# A nanobody against a Hyphomonadaceae protein phosphatase

The target is a serine/threonine protein phosphatase from Hyphomonadaceae.

Target sequence: MRPADMRLSCAFKVGATCFVPEGVIMTEAIIYAIGDVHGEAERLSALHEAIFTRHTSRSDDRPIKIIHLGDYVDRGPDSAGVIEILRDLEKRADAGIVNLRGNHEQMMIDAYDMGSDERLHWLMNGGDATIESYARRGLSDPPEADLDWLRNLPTLHLEEDSKIAFVHAGVDPRTFPDCEARIHMWTRSPRFMDPSRWDIGGLDGWRVVHGHTPTQDFEPQAAGEPARRFNLDTGAVYGGKLSAGIFAPGEPVEFLCV

Starting nanobody, numbered sequentially along the chain: QVQLVETGGGLVQPGGSLRLSCTASGFSVSNYNMHWVRQAPGKGLEWLSGISGFGGRGFYADSVKGRFTISRDNAKNTLYLQMNSLQPDDTAVYFCAKEEDDYRPFVFDYWGQGTQVTVSS

Co-folded model of the target and the binder:
Amino acid sequence: MRPADMRLSCAFKVGATCFVPEGVIMTEAIIYAIGDVHGEAERLSALHEAIFTRHTSRSDDRPIKIIHLGDYVDRGPDSAGVIEILRDLEKRADAGIVNLRGNHEQMMIDAYDMGSDERLHWLMNGGDATIESYARRGLSDPPEADLDWLRNLPTLHLEEDSKIAFVHAGVDPRTFPDCEARIHMWTRSPRFMDPSRWDIGGLDGWRVVHGHTPTQDFEPQAAGEPARRFNLDTGAVYGGKLSAGIFAPGEPVEFLCV
Amino acid sequence: QVQLVETGGGLVQPGGSLRLSCTASGFSVSNYNMHWVRQAPGKGLEWLSGISGFGGRGFYADSVKGRFTISRDNAKNTLYLQMNSLQPDDTAVYFCAKEEDDYRPFVFDYWGQGTQVTVSS
Repeated sequence: MRPADMRLSCAFKVGATCFVPEGVIMTEAIIYAIGDVHGEAERLSALHEAIFTRHTSRSDDRPIKIIHLGDYVDRGPDSAGVIEILRDLEKRADAGIVNLRGNHEQMMIDAYDMGSDERLHWLMNGGDATIESYARRGLSDPPEADLDWLRNLPTLHLEEDSKIAFVHAGVDPRTFPDCEARIHMWTRSPRFMDPSRWDIGGLDGWRVVHGHTPTQDFEPQAAGEPARRFNLDTGAVYGGKLSAGIFAPGEPVEFLCV
Repeated sequence: QVQLVETGGGLVQPGGSLRLSCTASGFSVSNYNMHWVRQAPGKGLEWLSGISGFGGRGFYADSVKGRFTISRDNAKNTLYLQMNSLQPDDTAVYFCAKEEDDYRPFVFDYWGQGTQVTVSS
């Protein structure tokens, strides 16, 4: 890829010479967005199997895109296993994969890249379960390859044609799509959580899919009229569900839970 | 409007015990890391203990480990600090604190008014 080819922003479809990758004008994907995992490796594998089984049984020619919304590590039994599953999934040729960074991934990164305060903070938030998952594999620390993989995760993913934003925690409706990555990973702001308050900024016409704040009943939540905010953190590690939201062009939003 | 109110301080003899309470309003304690911090006369702030929303496991500074226990009651939206084996150098104003919404470790956006604990014979 050359500098002249990079002048065209893929986010804007066509510009100088950077045409959006060849597939932009192709069949739109069926998107499966998956909420907070927190070390639930067996349930994540089961959900992936259910997704591919569903796609096969539908005989649908549209490609699959799977978007994980962050919080893969900490608290649950097998954080190392979840990272392994996600990295292996990225090797598949039959699905597009996007893995977003959650606040727990950032806490883990900071625990290894910064100082003792960040490490204590991570341990307080369940990082000890992540350390133990690597210890069961004979490793005193995560491999550098796993840490580098985490460091390269994006915090926001936009499906611009469908006007759906995918993020771990949320966005600032006043400045969308621009805001600090910390907002993407941490926000619980009522200004974001209440879609009736989105009218004042760049979110007009958008839907947002997120996790981070567990739903009270551990069911997927759709908020707004029409529904514009979808919360897929159904509390897997708290004894709830691991959930996928299914976003297909021209179809109602569906949910698949394990 | 976020508010934190500490109670339970007072005068106690060395070796004694106290239980501090911190009642929160305007947010759910289960969604945030919550902390106890103290300020002894003429000294700076000292972090004592923290607890996250998950599992309720407490973490402690070395100066209080084994003597103090942090806990919470999510139904009452209340944080507790059980303090045992109190010594004169535990004399301080004790505050509960909420971590800010945006990630910065041990940065607190709301504090209680504090409650005085005095350990004296």

All structures and binding outcomes here are computed predictions, and none has been measured in an experiment.

## CDR1 and the helix around target M124

Round 1 makes the CDR1 mutation N33→Y, which is predicted to bind far worse. Binder N33 hydrogen-bonds to target H121 and rests against target M124. With tyrosine, the complex cannot be modelled reliably. A likely reason is that the ring is too bulky for a site that suits a short amide. The starting design remains the incumbent, the best so far.

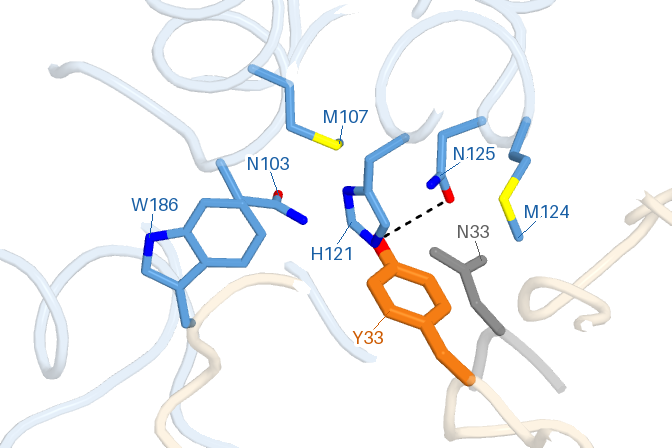
N33→Y near target H121, M124 and N125, with the old side chain gray, the new one orange and target residues blue. Dashes in these pictures mark polar contacts in a single prediction; the text follows the consensus of the predictions, so the two can differ.

Round 2 tries F59→D + P105→N, and the pair ranks far worse. Binder F59, in CDR2, covers target L120, L123 and M124, while P105, in CDR3, lies against target E118 and H121. No dependable pose emerges. A carboxylate would suit that hydrophobic patch poorly, and losing proline may loosen the loop, but the two effects cannot be separated.

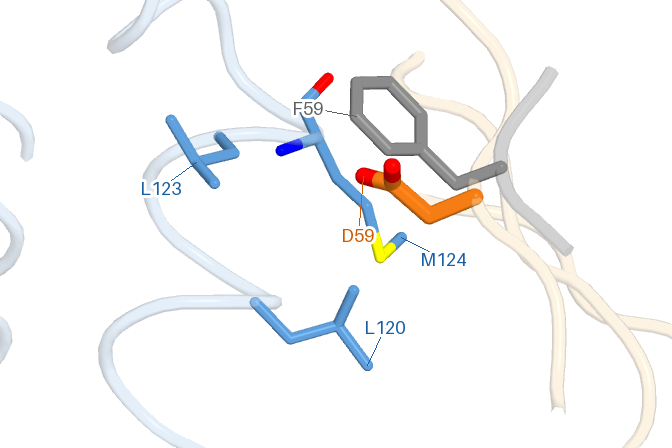
F59→D beside target L120, L123 and M124.

## CDR2 and its hydrophobic partners

In round 3, F54→L leaves predicted binding about the same. The binder's phenylalanine reaches target loop residues R75, V237 and Y238, whereas leucine keeps only Y238. The ring's wider reach thus appears to add little. The incumbent keeps F54.

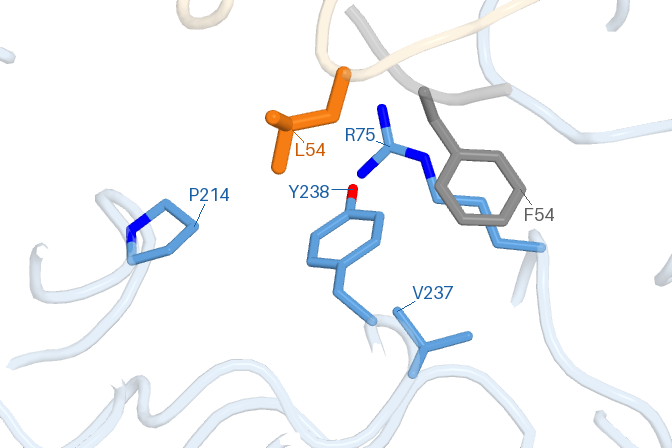
F54→L among target R75, V237 and Y238.

Round 4 introduces I51→D, which is computed to be favorable and is carried forward. Either side chain only grazes target M124, but binder N33 gains a hydrogen bond to target N125. The effect is probably indirect, perhaps through a shift in the neighboring loops.

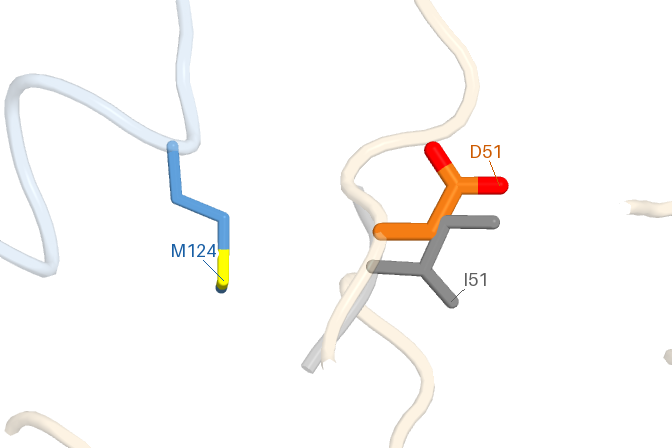
I51→D with target M124.

With F59→V in round 5, the modelled interaction is essentially unchanged. In the incumbent, F59 meets target L123 and M124; valine meets L120 and M124. Binder W47 gains contact with target L120, while three binder–target links disappear: the N33–N125 hydrogen bond, the R57–D128 salt bridge and the P105–E118 contact. A smaller hydrophobe seems acceptable on this patch, though F59 stays.

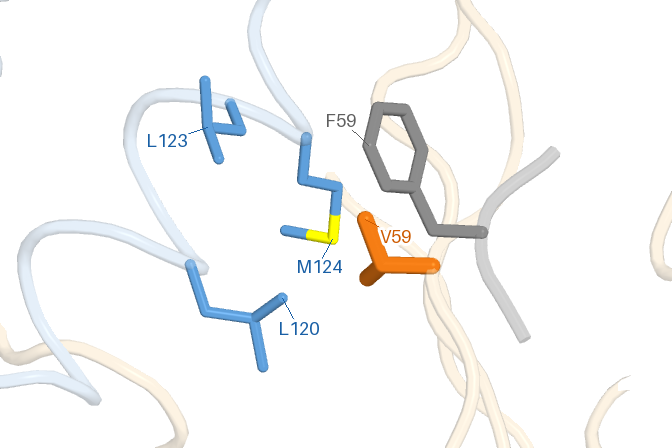
F59→V beside target L120, L123 and M124.

## CDR3 and the surface around target H121

Round 6 combines D102→Y + V107→G and is expected to enhance affinity. Binder D102 hardly reaches target R182, whereas tyrosine lies against both R182 and I183. Binder position 107 has no lasting target contact before or after, and framework W47 gains contact with target L120. The ring's added surface is a plausible cause, but glycine could also reshape the loop. Both mutations enter the incumbent.

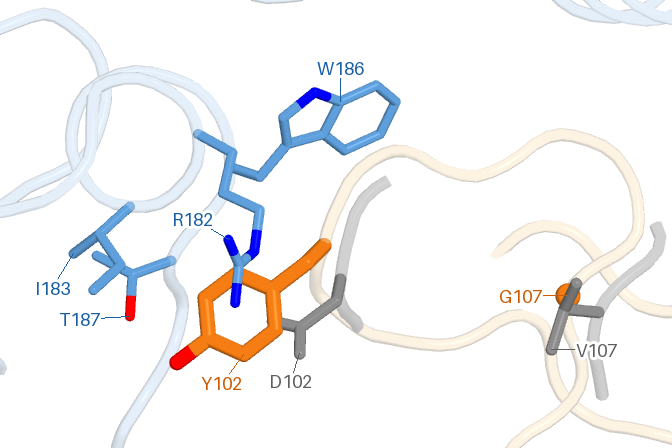
D102→Y + V107→G with target R182, I183 and W186.

Round 7 tests E99→D, and the modelled interaction gets much weaker. Binder E99 hydrogen-bonds to target H121, which aspartate, one methylene shorter, only brushes. The bond from binder N33 to target N125 also goes, although F59 gains contact with target L120. In this background, which carries D51, the shorter acid seems unable to sustain the polar network. E99 is retained.

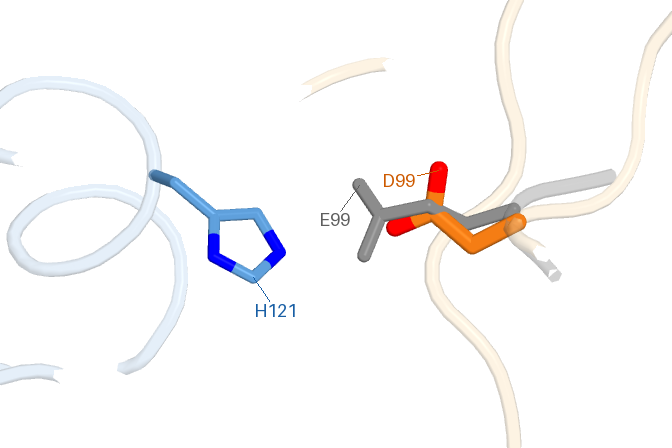
E99→D next to target H121.

Round 8 applies D51→I + E99→D. This variant is predicted to bind far better and becomes the incumbent. Binder position 51 still only grazes target M124, and position 99 gives up its bond to target H121 without finding another steady partner. Elsewhere, binder S52, R57 and F59 gain packing against target M124, D128 and L120, respectively, while binder N31 and Y32 release target R188.

Only position 51 distinguishes this variant from that of round 7, so isoleucine is strongly preferred alongside D99, even though aspartate was preferred in round 4. The two positions may be coupled through the way the nanobody sits on the helix; their direct contacts do not explain the reversal.

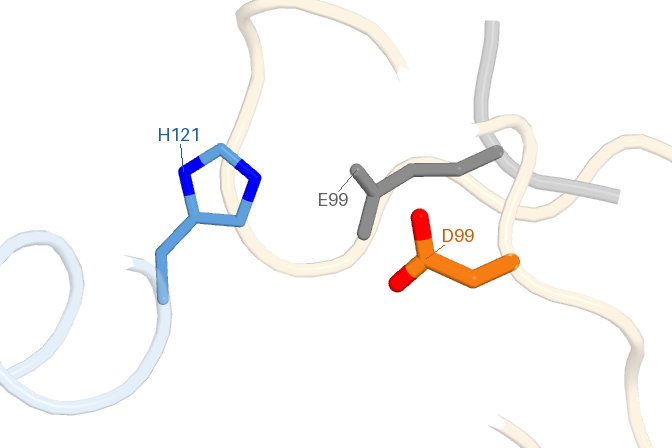
The E99→D mutation of round 8, with target H121.

In round 9, D99→Q + G107→R ranks worse and is set aside. Glutamine restores a hydrogen bond to target H121, arginine stays clear of the target as glycine did, and binder Y102 loses its contact with target W186. Either mutation could be responsible, but regaining a hydrogen bond evidently does not ensure a better prediction.

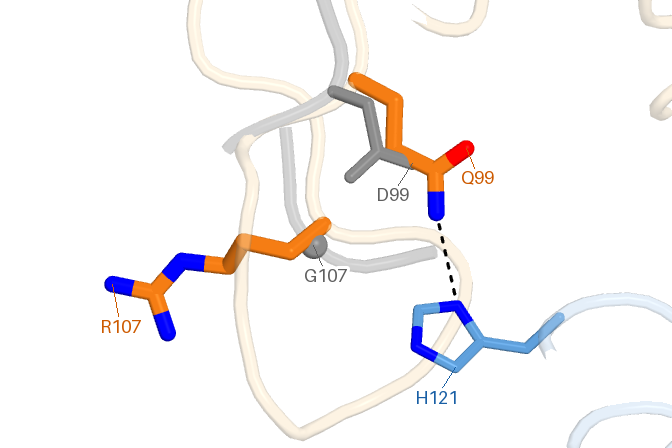
D99→Q + G107→R with target H121.

## The two flanks: target W186 and M124

Round 10 pairs S52→I + D101→F, a change computed to be strongly unfavorable. In the incumbent, S52 of CDR2 sits against target M124, and D101 of CDR3 forms a salt bridge with target R188. The variant has no reliable placement. Phenylalanine cannot replace that charge pairing, and branched isoleucine may crowd the helix, so either could contribute.

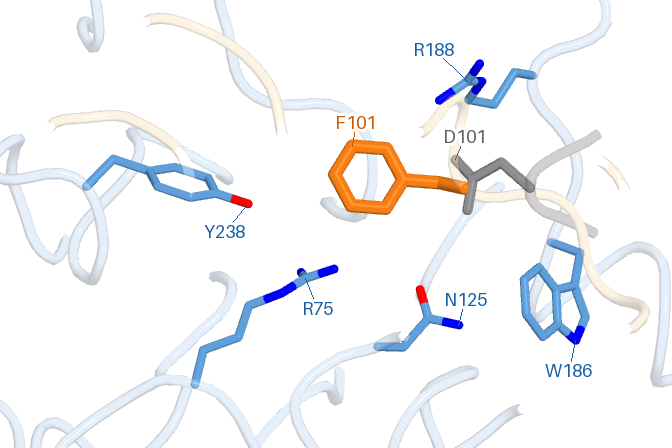
D101→F among target R75, W186, R188 and Y238.

Y102→S, in round 11, ranks about level with the incumbent. Serine loses the ring's contact with target W186 but keeps the backbone hydrogen bond to target H121, which needs no particular side chain. In this background the ring appears dispensable, although the incumbent retains it.

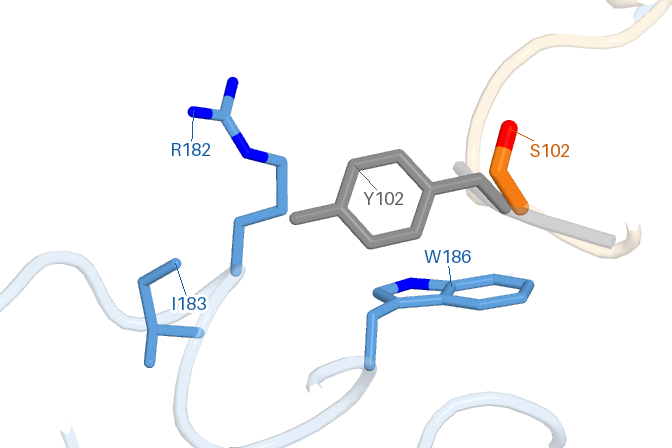
Y102→S near target R182, I183 and W186.

Round 12 brings G50→F + F106→R, which is expected to reduce affinity sharply. Binder G50, in CDR2, lies just within reach of target M124, and F106, in CDR3, rests on target D117 and L120. The variant's pose is too uncertain to read. Arginine might in principle pair with D117, but it would remove an aromatic partner from L120, and a ring at position 50 may not fit. Neither mutation is tested alone.

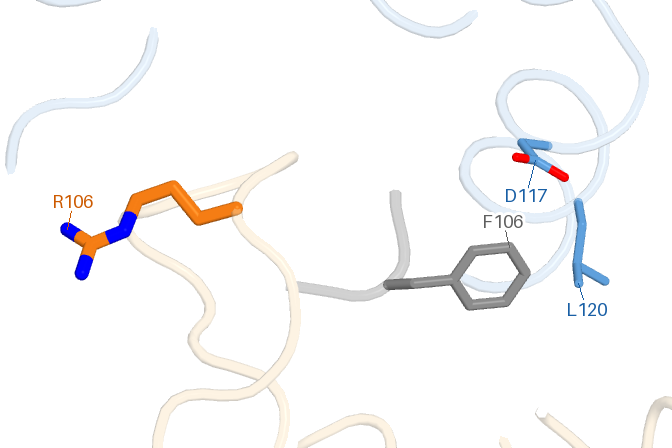
F106→R laid onto the incumbent's pose, with target D117 and L120.

With G58→A + Y102→D in round 13, the modelled interaction gets weaker. Binder position 58, in CDR2, makes no persistent target contact in either form. D102 keeps the backbone bond to target H121 and loses the contact with target W186. Since serine tolerated that same loss, the cause more probably lies in the added negative charge or in alanine restricting CDR2.

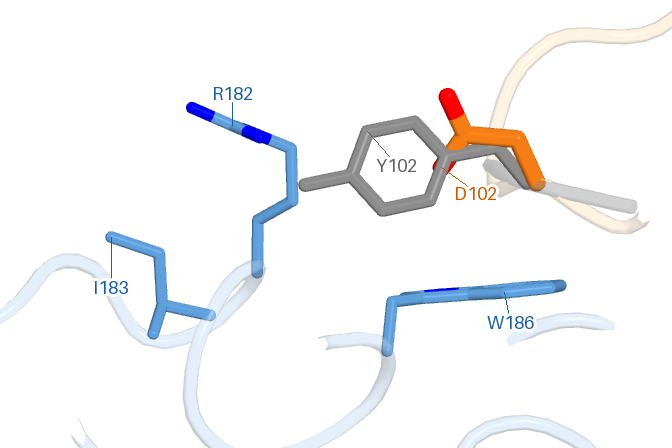
Y102→D near target R182, I183 and W186.

Round 14 tries G50→L + R57→E, both in CDR2, and ranks far worse. Binder R57 lies against target D128 and forms a salt bridge with it, while G50 skims target M124. No trustworthy complex results. Glutamate would be expected to repel D128, and leucine adds bulk where there may be little room, but their shares are unknown.

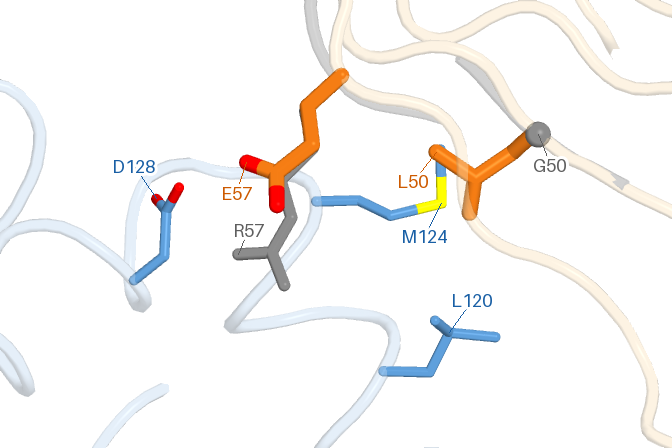
G50→L + R57→E laid onto the incumbent's pose, with target L120, M124 and D128.

In round 15, S52→K + Y103→A is predicted to bind far worse. Binder S52 contacts target M124, and Y103, in CDR3, leans on target R182 and W186. The variant cannot be placed with confidence. Lysine may be too long and too charged to sit beside methionine, while alanine removes a broad aromatic surface; either or both may matter.

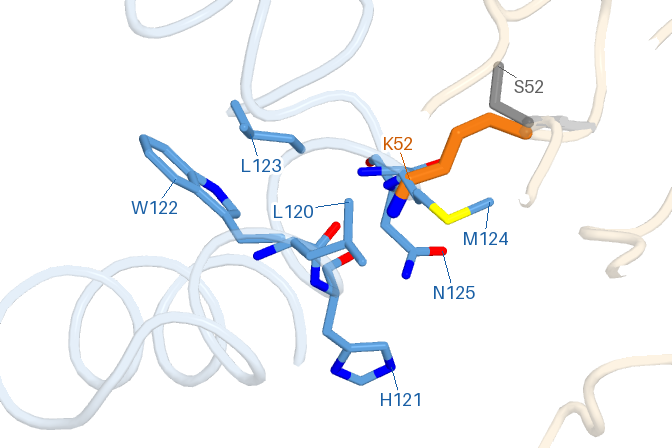
S52→K laid onto the incumbent's pose, with target residues L120 through N125.

## The interface as a whole

The best design is that of round 8, which is predicted to bind far better than the start and has a confidently modelled interface. It carries E99→D + D102→Y + V107→G, with position 51 back at isoleucine.

Final sequence: QVQLVETGGGLVQPGGSLRLSCTASGFSVSNYNMHWVRQAPGKGLEWLSGISGFGGRGFYADSVKGRFTISRDNAKNTLYLQMNSLQPDDTAVYFCAKDEDYYRPFGFDYWGQGTQVTVSS

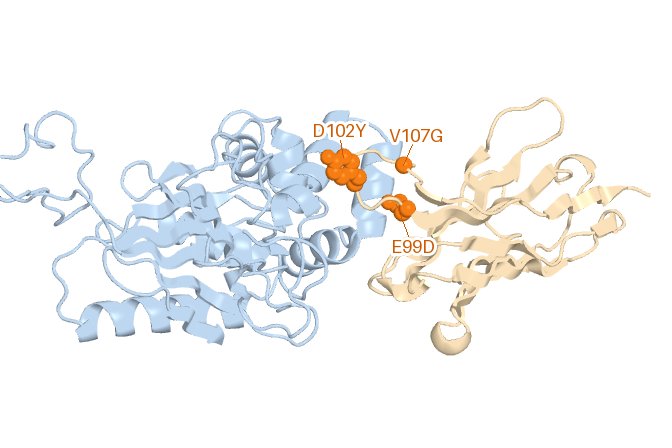
The final complex, with the target pale blue, the binder pale orange and side chains that differ from the start as orange spheres.

The predictions favor a binder that covers the target's helical patch of L120, L123 and M124 with hydrophobic side chains, here W47, F59 and F106, bordered by H35 and P105. They also favor keeping binder N33, G50 and S52 small beside target M124. Every variant that enlarges one of these ranks far worse, although only position 33 is tested alone.

Around this core, the favored design matches charges, pairing binder R57 with target D128 and binder D101 with target R188, and sets aromatic Y103 against target R182 and W186. The paired mutations suggest avoiding the loss of these groups, or a charge at binder position 59 or 106. There is more latitude for leucine at 54, valine at 59 and serine at 102, each neutral in the background where it is tried. Finally, the predictions favor the short acid D99 together with hydrophobic I51, and disfavor it with D51, so even positions that scarcely meet the target are best judged in combination.